# A minibinder against a Photobacterium fimbrial-type adhesion protein

The surface covered by this binder consisted mostly of β-strands and adjoining loops, with a small hydrophobic patch surrounded by polar and acidic side chains. It belonged to a fimbrial-type adhesion domain-containing protein from Photobacterium.

Target sequence, possibly one domain of the protein: MSVNKIAFAVLLLSSNYAMAHTAEVTVNISGNIISPGCTVNDNNDETVDFETVDTGQVITGIITETVPVVIDCEMPEIIAGINIKYNPIDTLGSSNGILSTNNEELGIKLLVEGSNLAFDQNYSIDIGNEKQYIHDVTAILIYIGDGSYKDLNPGEFTSKLRITLTYY

Starting 67-residue minibinder: GLTARPKIKQISPDQRRLAAVFTTKKGKEIPKTADFILPEDSTPKERRKKIMAVYRQLYREAKEEAK

None of these binders was made or assayed, so all structures and binding effects are predictions. Each trial applied substitutions to the incumbent, the best design up to that point. Residues below are the binder's unless marked as the target's.

## The first strand, the helix and a loop

Trial 1 changed Gln10 to Asn and Pro44 to Lys, giving a better predicted binder. On the first strand, Asn10 kept the backbone hydrogen bond to target Glu130 and added packing and further hydrogen bonding there, while Lys9 lost its packing. In the helix, Pro44 had rested on target Asp42, whereas Lys44 lay against target Thr39 and Asp72 and bonded to the latter's backbone. Either substitution could explain the gain, and both were carried forward.

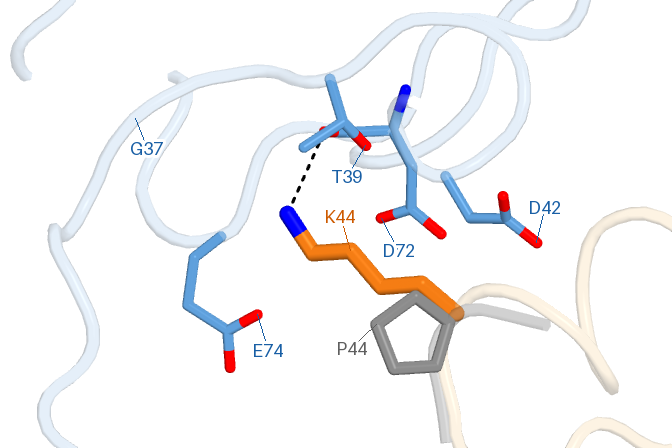
Pro44 to Lys, with the old side chain gray, the new one orange, and target residues including Thr39, Asp42 and Asp72 blue. These views use one predicted model apiece and draw its polar contacts as dashes; the text goes by what most predictions agree on, which may be fewer bonds.

Trial 2, Pro6 to Ile, underperformed badly in silico. Pro6 had sat against target Ile134 and Asp136, and the variant could not be placed reliably. The old contacts did not explain so large a loss.

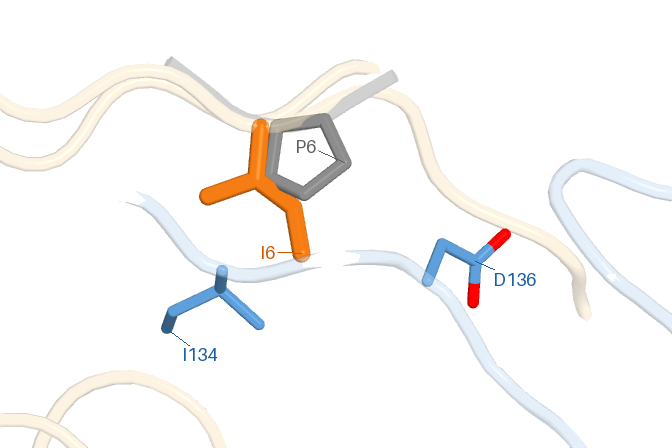
Pro6 to Ile beside target Ile134 and Asp136.

In trial 3, Lys26 to Asn was about level by the score and was not kept. Neither side chain at this loop position engaged the target consistently, although elsewhere Lys9 regained its packing on target Glu130.

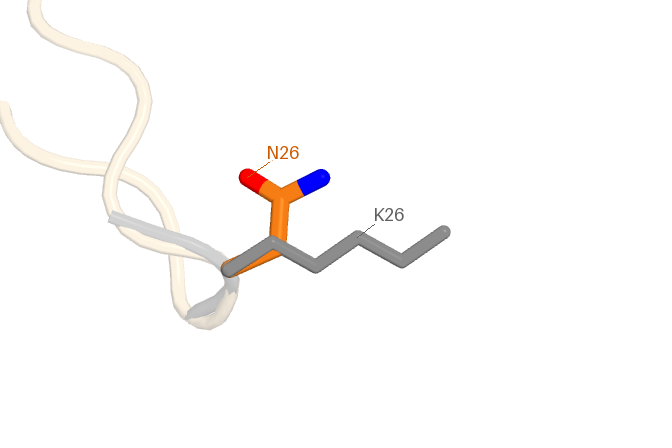
Lys26 to Asn, with no target residue near enough to draw.

Trial 4 paired Ile8 to Val with Lys9 to Ile and produced a far poorer predicted binder. Ile8 had lain across target Gln132 and Ile134, while Lys9 only grazed target Glu130. No dependable complex emerged. Shortening Ile8 may have weakened the packing, but that substitution was not isolated.

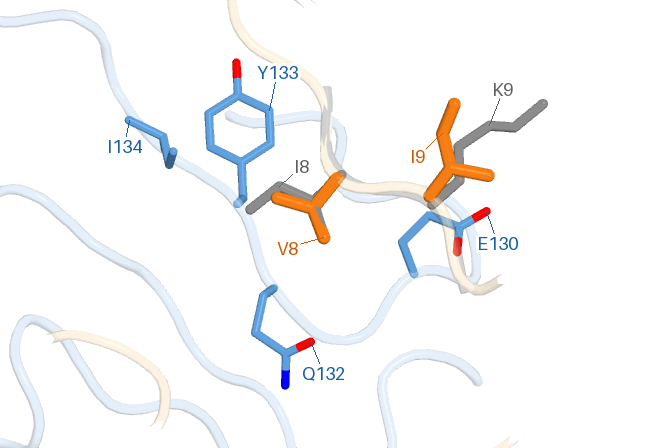
Ile8 to Val and Lys9 to Ile, overlaid on the earlier pose, near target Glu130, Gln132 and Ile134.

Lys44 to Asn, in trial 5, was far inferior by the score. Lysine had reached target Thr39 and Asp72, and without it the binding arrangement became uncertain. A long, positive side chain probably suited this acidic neighborhood better than asparagine or the original proline.

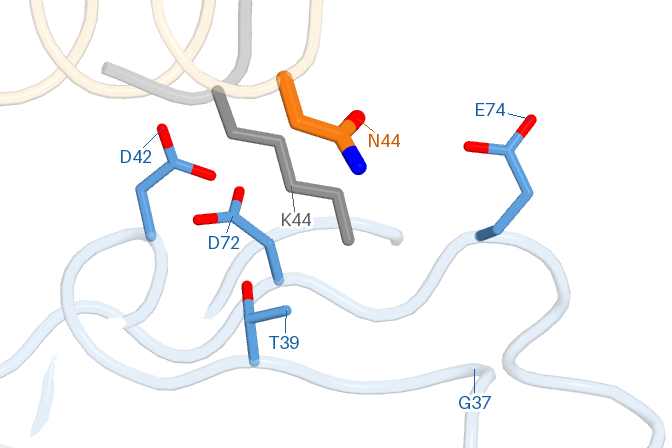
Lys44 to Asn near target Thr39, Asp42 and Asp72.

## Along the helix

Trial 6 changed Arg56 to Asn and performed much like the incumbent in silico, so arginine stayed. Its hydrogen bond to the backbone of target Thr66 gave way to a glancing contact, suggesting that this bond contributed little.

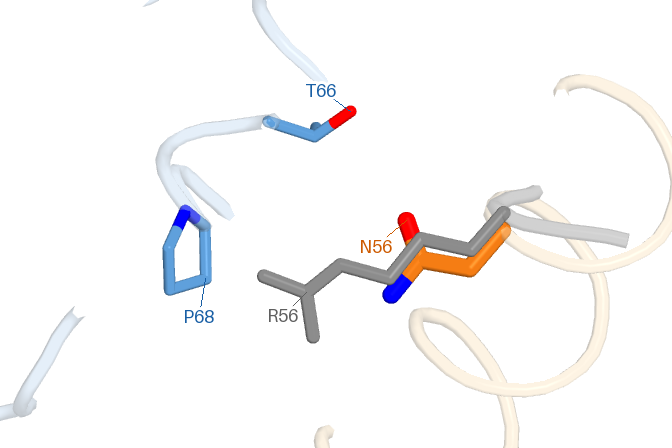
Arg56 to Asn near target Thr66 and Pro68.

Trial 7 changed Tyr59 to Lys and yielded a far better predicted binder. Tyrosine had merely brushed target Thr66. Lysine hydrogen-bonded to target Thr66 and Thr138 and formed a salt bridge with target Asp136. Its flexible chain and charged tip suited this cluster of oxygen atoms, apparently outweighing the loss of Leu18's packing on target Ile134. Lys59 joined the incumbent.

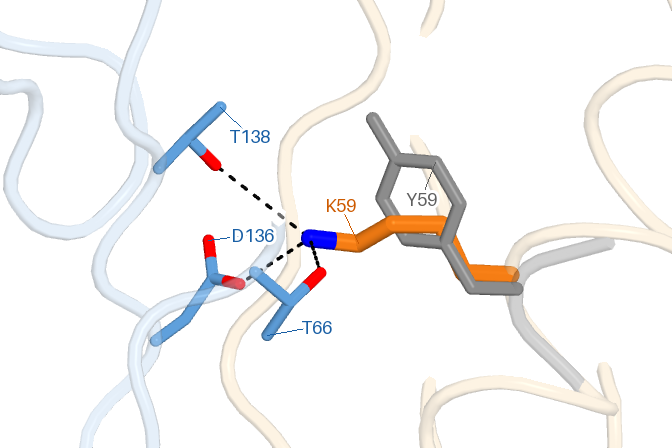
Tyr59 to Lys with target Thr66, Asp136 and Thr138.

With Leu38 to Phe and Arg48 to Gln, trial 8 underperformed in silico. In a loop, Phe38 made less contact with target Gln132 than leucine had. Gln48 still lay against target Asn41 and Val70, but salt bridges to target Asp42 and Glu46 were replaced by a hydrogen bond to the latter. Lys44 also lost its hold on target Thr39 and Asp72. The missing charge may have mattered, though the loop substitution could share the blame.

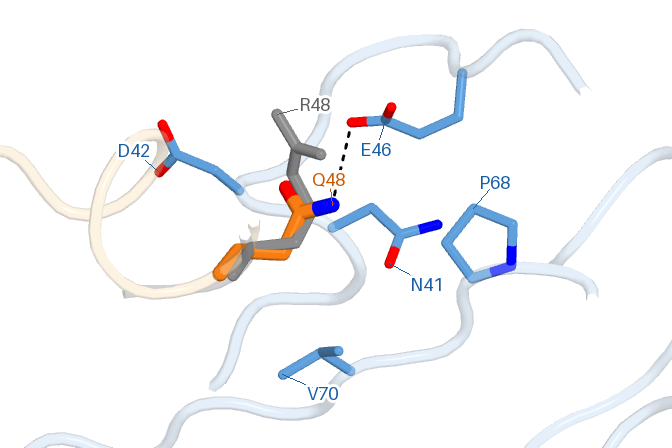
Arg48 to Gln among target Asn41, Asp42, Glu46 and Val70.

Trial 9 combined Asn10 to Val, Leu38 to His and Arg47 to Tyr, and was far inferior by the score. The original residues had engaged target Glu130, Gln132 and Asp72, respectively, with Arg47 forming a salt bridge. Valine cannot hydrogen-bond through its side chain and tyrosine lacks arginine's charge, but without a trustworthy complex the cause remained open.

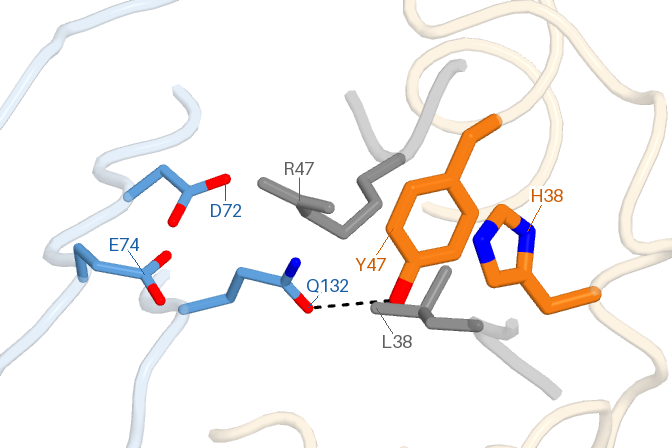
Arg47 to Tyr and Leu38 to His near target Asp72, Glu74 and Gln132.

## The N-terminal strand and the middle of the helix

Arg5 to Leu made trial 10 a poorer predicted binder. Arginine had lain against target Glu113 and formed a salt bridge with it, whereas leucine found no lasting contact. A hydrophobic side chain apparently had little to offer this acidic loop.

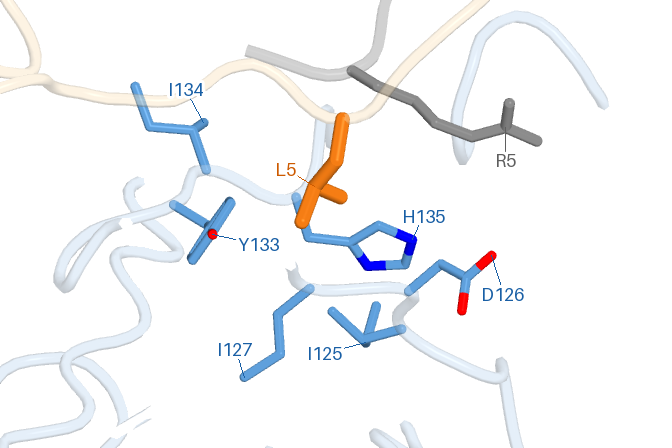
Arg5 to Leu, with the old binder overlaid on the new pose, near target Tyr133, Ile134 and His135.

Trial 11, Arg5 to Glu with Arg47 to Asn, was inferior by the score. Glu5 still touched target Glu113, but now brought like charges together. Asn47 reduced the salt bridge with target Asp72 to a hydrogen bond, and Lys44 lost its bond to that residue's backbone. Both substitutions plausibly worsened the charge match.

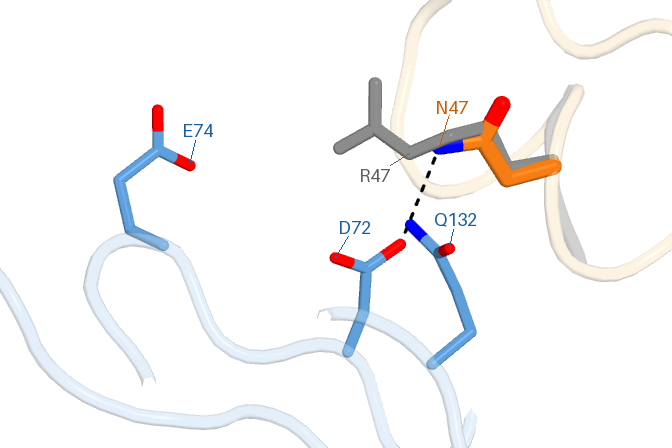
Arg47 to Asn near target Asp72, Glu74 and Gln132.

In trial 12, Ile8 to Met and Met52 to Val together underperformed by a wide margin in silico. Ile8 had covered target Gln132 and Ile134, and Met52 had covered target Pro68 and Val70. The variant had no convincing placement, hinting that shape mattered as well as hydrophobicity at one or both positions.

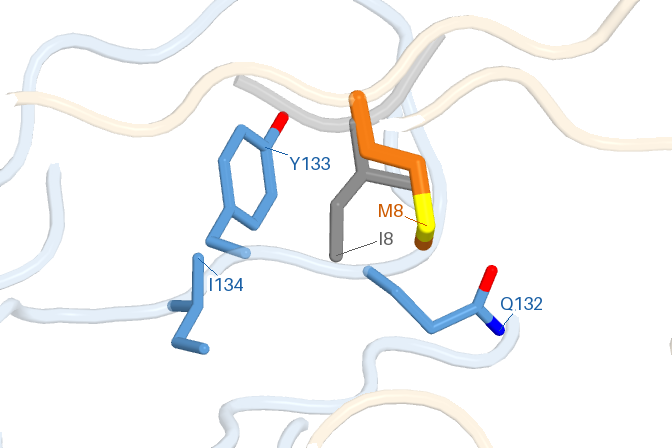
Ile8 to Met, overlaid on the earlier pose, beside target Gln132, Tyr133 and Ile134.

Trial 13 changed Pro6 to Ala and Arg16 to His, giving a much poorer predicted binder. Alanine offered less surface to target Ile134 and Asp136, and histidine may have been too short to reproduce the second strand's hydrogen bond to target Gln132. The modelled complex was too uncertain to confirm either idea.

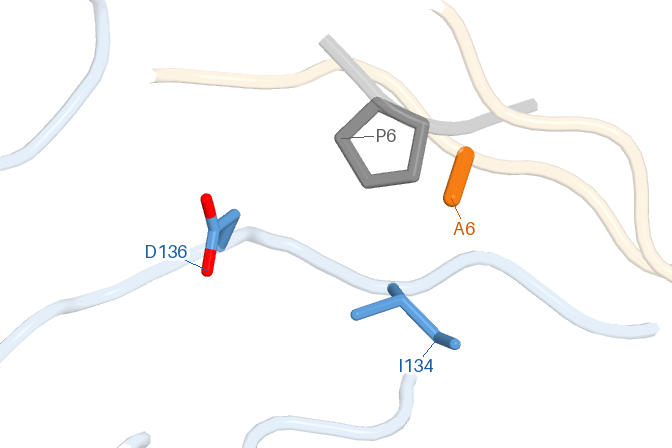
Pro6 to Ala beside target Ile134 and Asp136.

Trial 14 combined Thr3 to Ala, Pro6 to Ile and Arg48 to Tyr, and outperformed the incumbent in silico. The binder shifted on the target. Thr3 had touched target Glu113 and Gly114, but now Gly1 and Ala3 made backbone hydrogen bonds with target Thr64, and Ala4 moved its backbone bond from target Asp136 to Thr66. Ile6 kept proline's partners, reached target Pro68 and gained a backbone hydrogen bond to target Asp136.

Tyr48 gave up arginine's salt bridges, lying against target Asn41, Asp42 and Val70 and hydrogen-bonding to target Glu46. Also lost were Arg5's salt bridge to target Glu113 and Lys44's bond to the backbone of target Asp72. Since Pro6 to Ile alone had fared badly, its effect probably depended on the other substitutions or the shifted pose. All three were carried forward, and none could be credited alone.

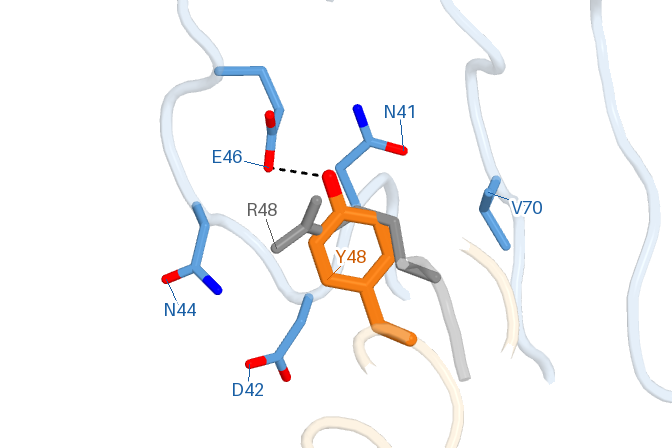
Arg48 to Tyr among target Asn41, Asp42, Glu46 and Val70.

## The hydrophobic patch and its rim

Lys59 to His, in trial 15, was far inferior by the score. In the shifted pose, lysine had formed a salt bridge with target Glu65, while histidine only skimmed target Thr66. The N-terminal backbone bonds to target Thr64 and Thr66 disappeared, and Ala4 and Lys44 recovered their earlier bonds. Like tyrosine, histidine seemed a poor stand-in for a flexible positive side chain.

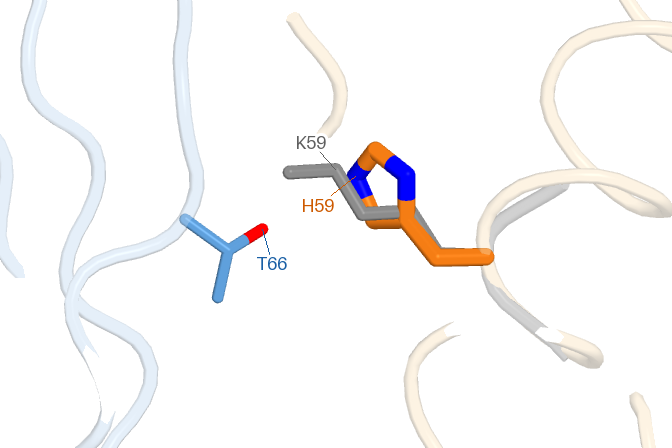
Lys59 to His near target Thr66, with the old binder overlaid on the new pose.

Trial 16, Ile8 to Met with Leu18 to Met, gave a far poorer predicted binder. Met8 retained target Gln132 and Ile134 but lost target Tyr133, and position 18 lost its faint contact with target Ile134. Gly1's bond to target Thr64 also went, along with the packing of Ala4 on target Thr66 and Ile6 on target Pro68. Branched isoleucine may have helped seat the whole strand.

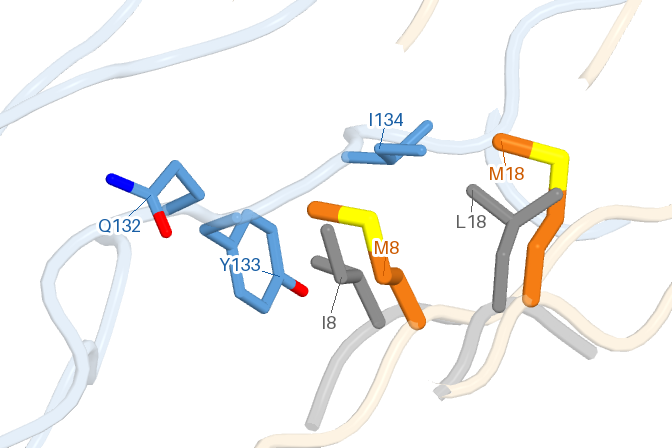
Ile8 to Met and Leu18 to Met beside target Gln132, Tyr133 and Ile134.

With Ala3 to Ile, Arg16 to Tyr and Leu38 to Ala, trial 17 underperformed heavily in silico. Ala3 had bonded through its backbone to target Thr64, and Arg16 to target Gln132, which Leu38 scarcely reached. No reliable pose remained, so crowding at position 3 and loss of the arginine bond were only possibilities.

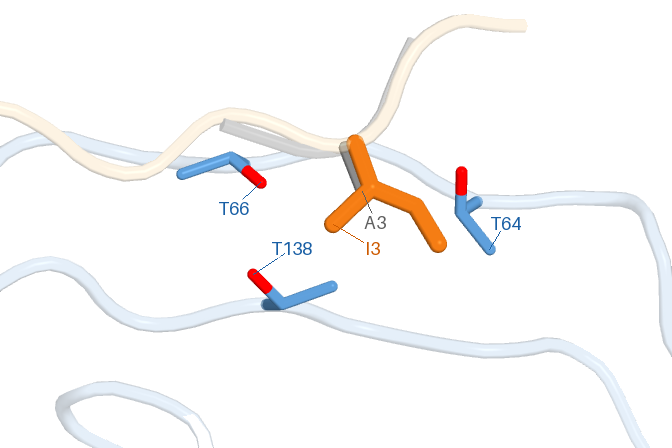
Ala3 to Ile, overlaid on the earlier pose, near target Thr64, Thr66 and Thr138.

Trial 18 changed Lys45 to Asp and Ile51 to Met and was much inferior by the score. Lys45 had rested on target Asp42, and Ile51 on target Val70 and Gln132. Charge repulsion or disturbed packing could explain why the variant found no well-defined position.

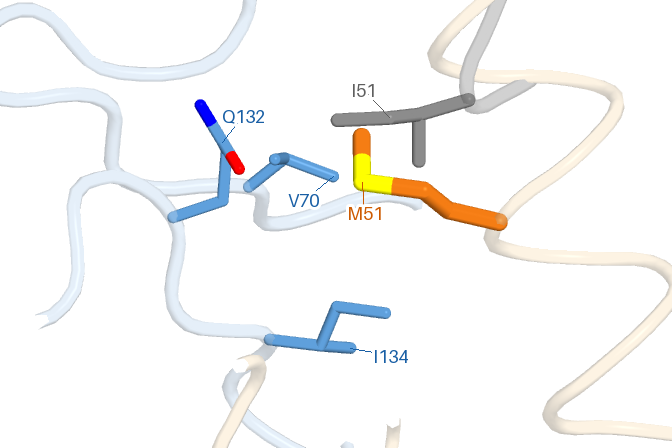
Ile51 to Met near target Val70, Gln132 and Ile134.

In trial 19, Ile8 to Trp and Tyr48 to Arg produced a far poorer predicted binder. Ile8 had spanned target Gln132 through Ile134, and Tyr48 had sat by target Asn41 and Val70, but the variant's contacts could not be trusted. Arginine had served at position 48 in earlier incumbents, making bulky tryptophan the likelier cause, although the shifted pose might also have required tyrosine.

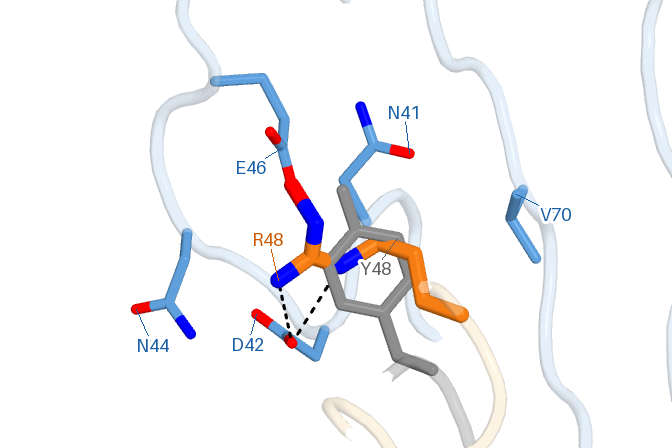
Tyr48 to Arg among target Asn41, Asp42, Glu46 and Val70.

## The interface as a whole

The best design came from trial 14 and was a far better predicted binder than the start. It carried Thr3 to Ala, Pro6 to Ile, Gln10 to Asn, Pro44 to Lys, Arg48 to Tyr and Tyr59 to Lys.

Its sequence: GLAARIKIKNISPDQRRLAAVFTTKKGKEIPKTADFILPEDSTKKERYKKIMAVYRQLKREAKEEAK

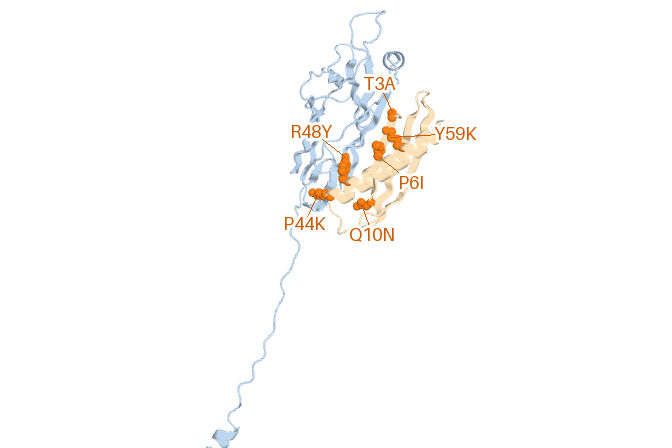
The final complex, with the target pale blue, the binder pale orange and side chains that differ from the start as orange spheres.

The predictions favored a strand and helix sharing the hydrophobic patch at target Pro68, Val70 and Ile134, covered by Ile6, Ile8, Ile51, Met52 and Tyr55. Backbone bonds tied the strand to target Thr64 and Thr66, while Asn10 and Arg16 supplied hydrogen bonds to target Glu130 and Gln132. Ala3, Ile6 and Tyr48 were supported only as a set.

Around that center, the predictions favored long, positive side chains facing the target's acids. The clearest cases were Lys59 near target Glu65 or Asp136, Lys44 near target Asp72, and Arg5 near target Glu113 or Asp136, with less direct support for Arg47. Positions 26 and 56 tolerated asparagine when tried. The predictions argued against removing the charges at positions 5, 44 and 59, and against putting acids opposite the rim or reshaping Ile8, though those two cautions rested on combined substitutions.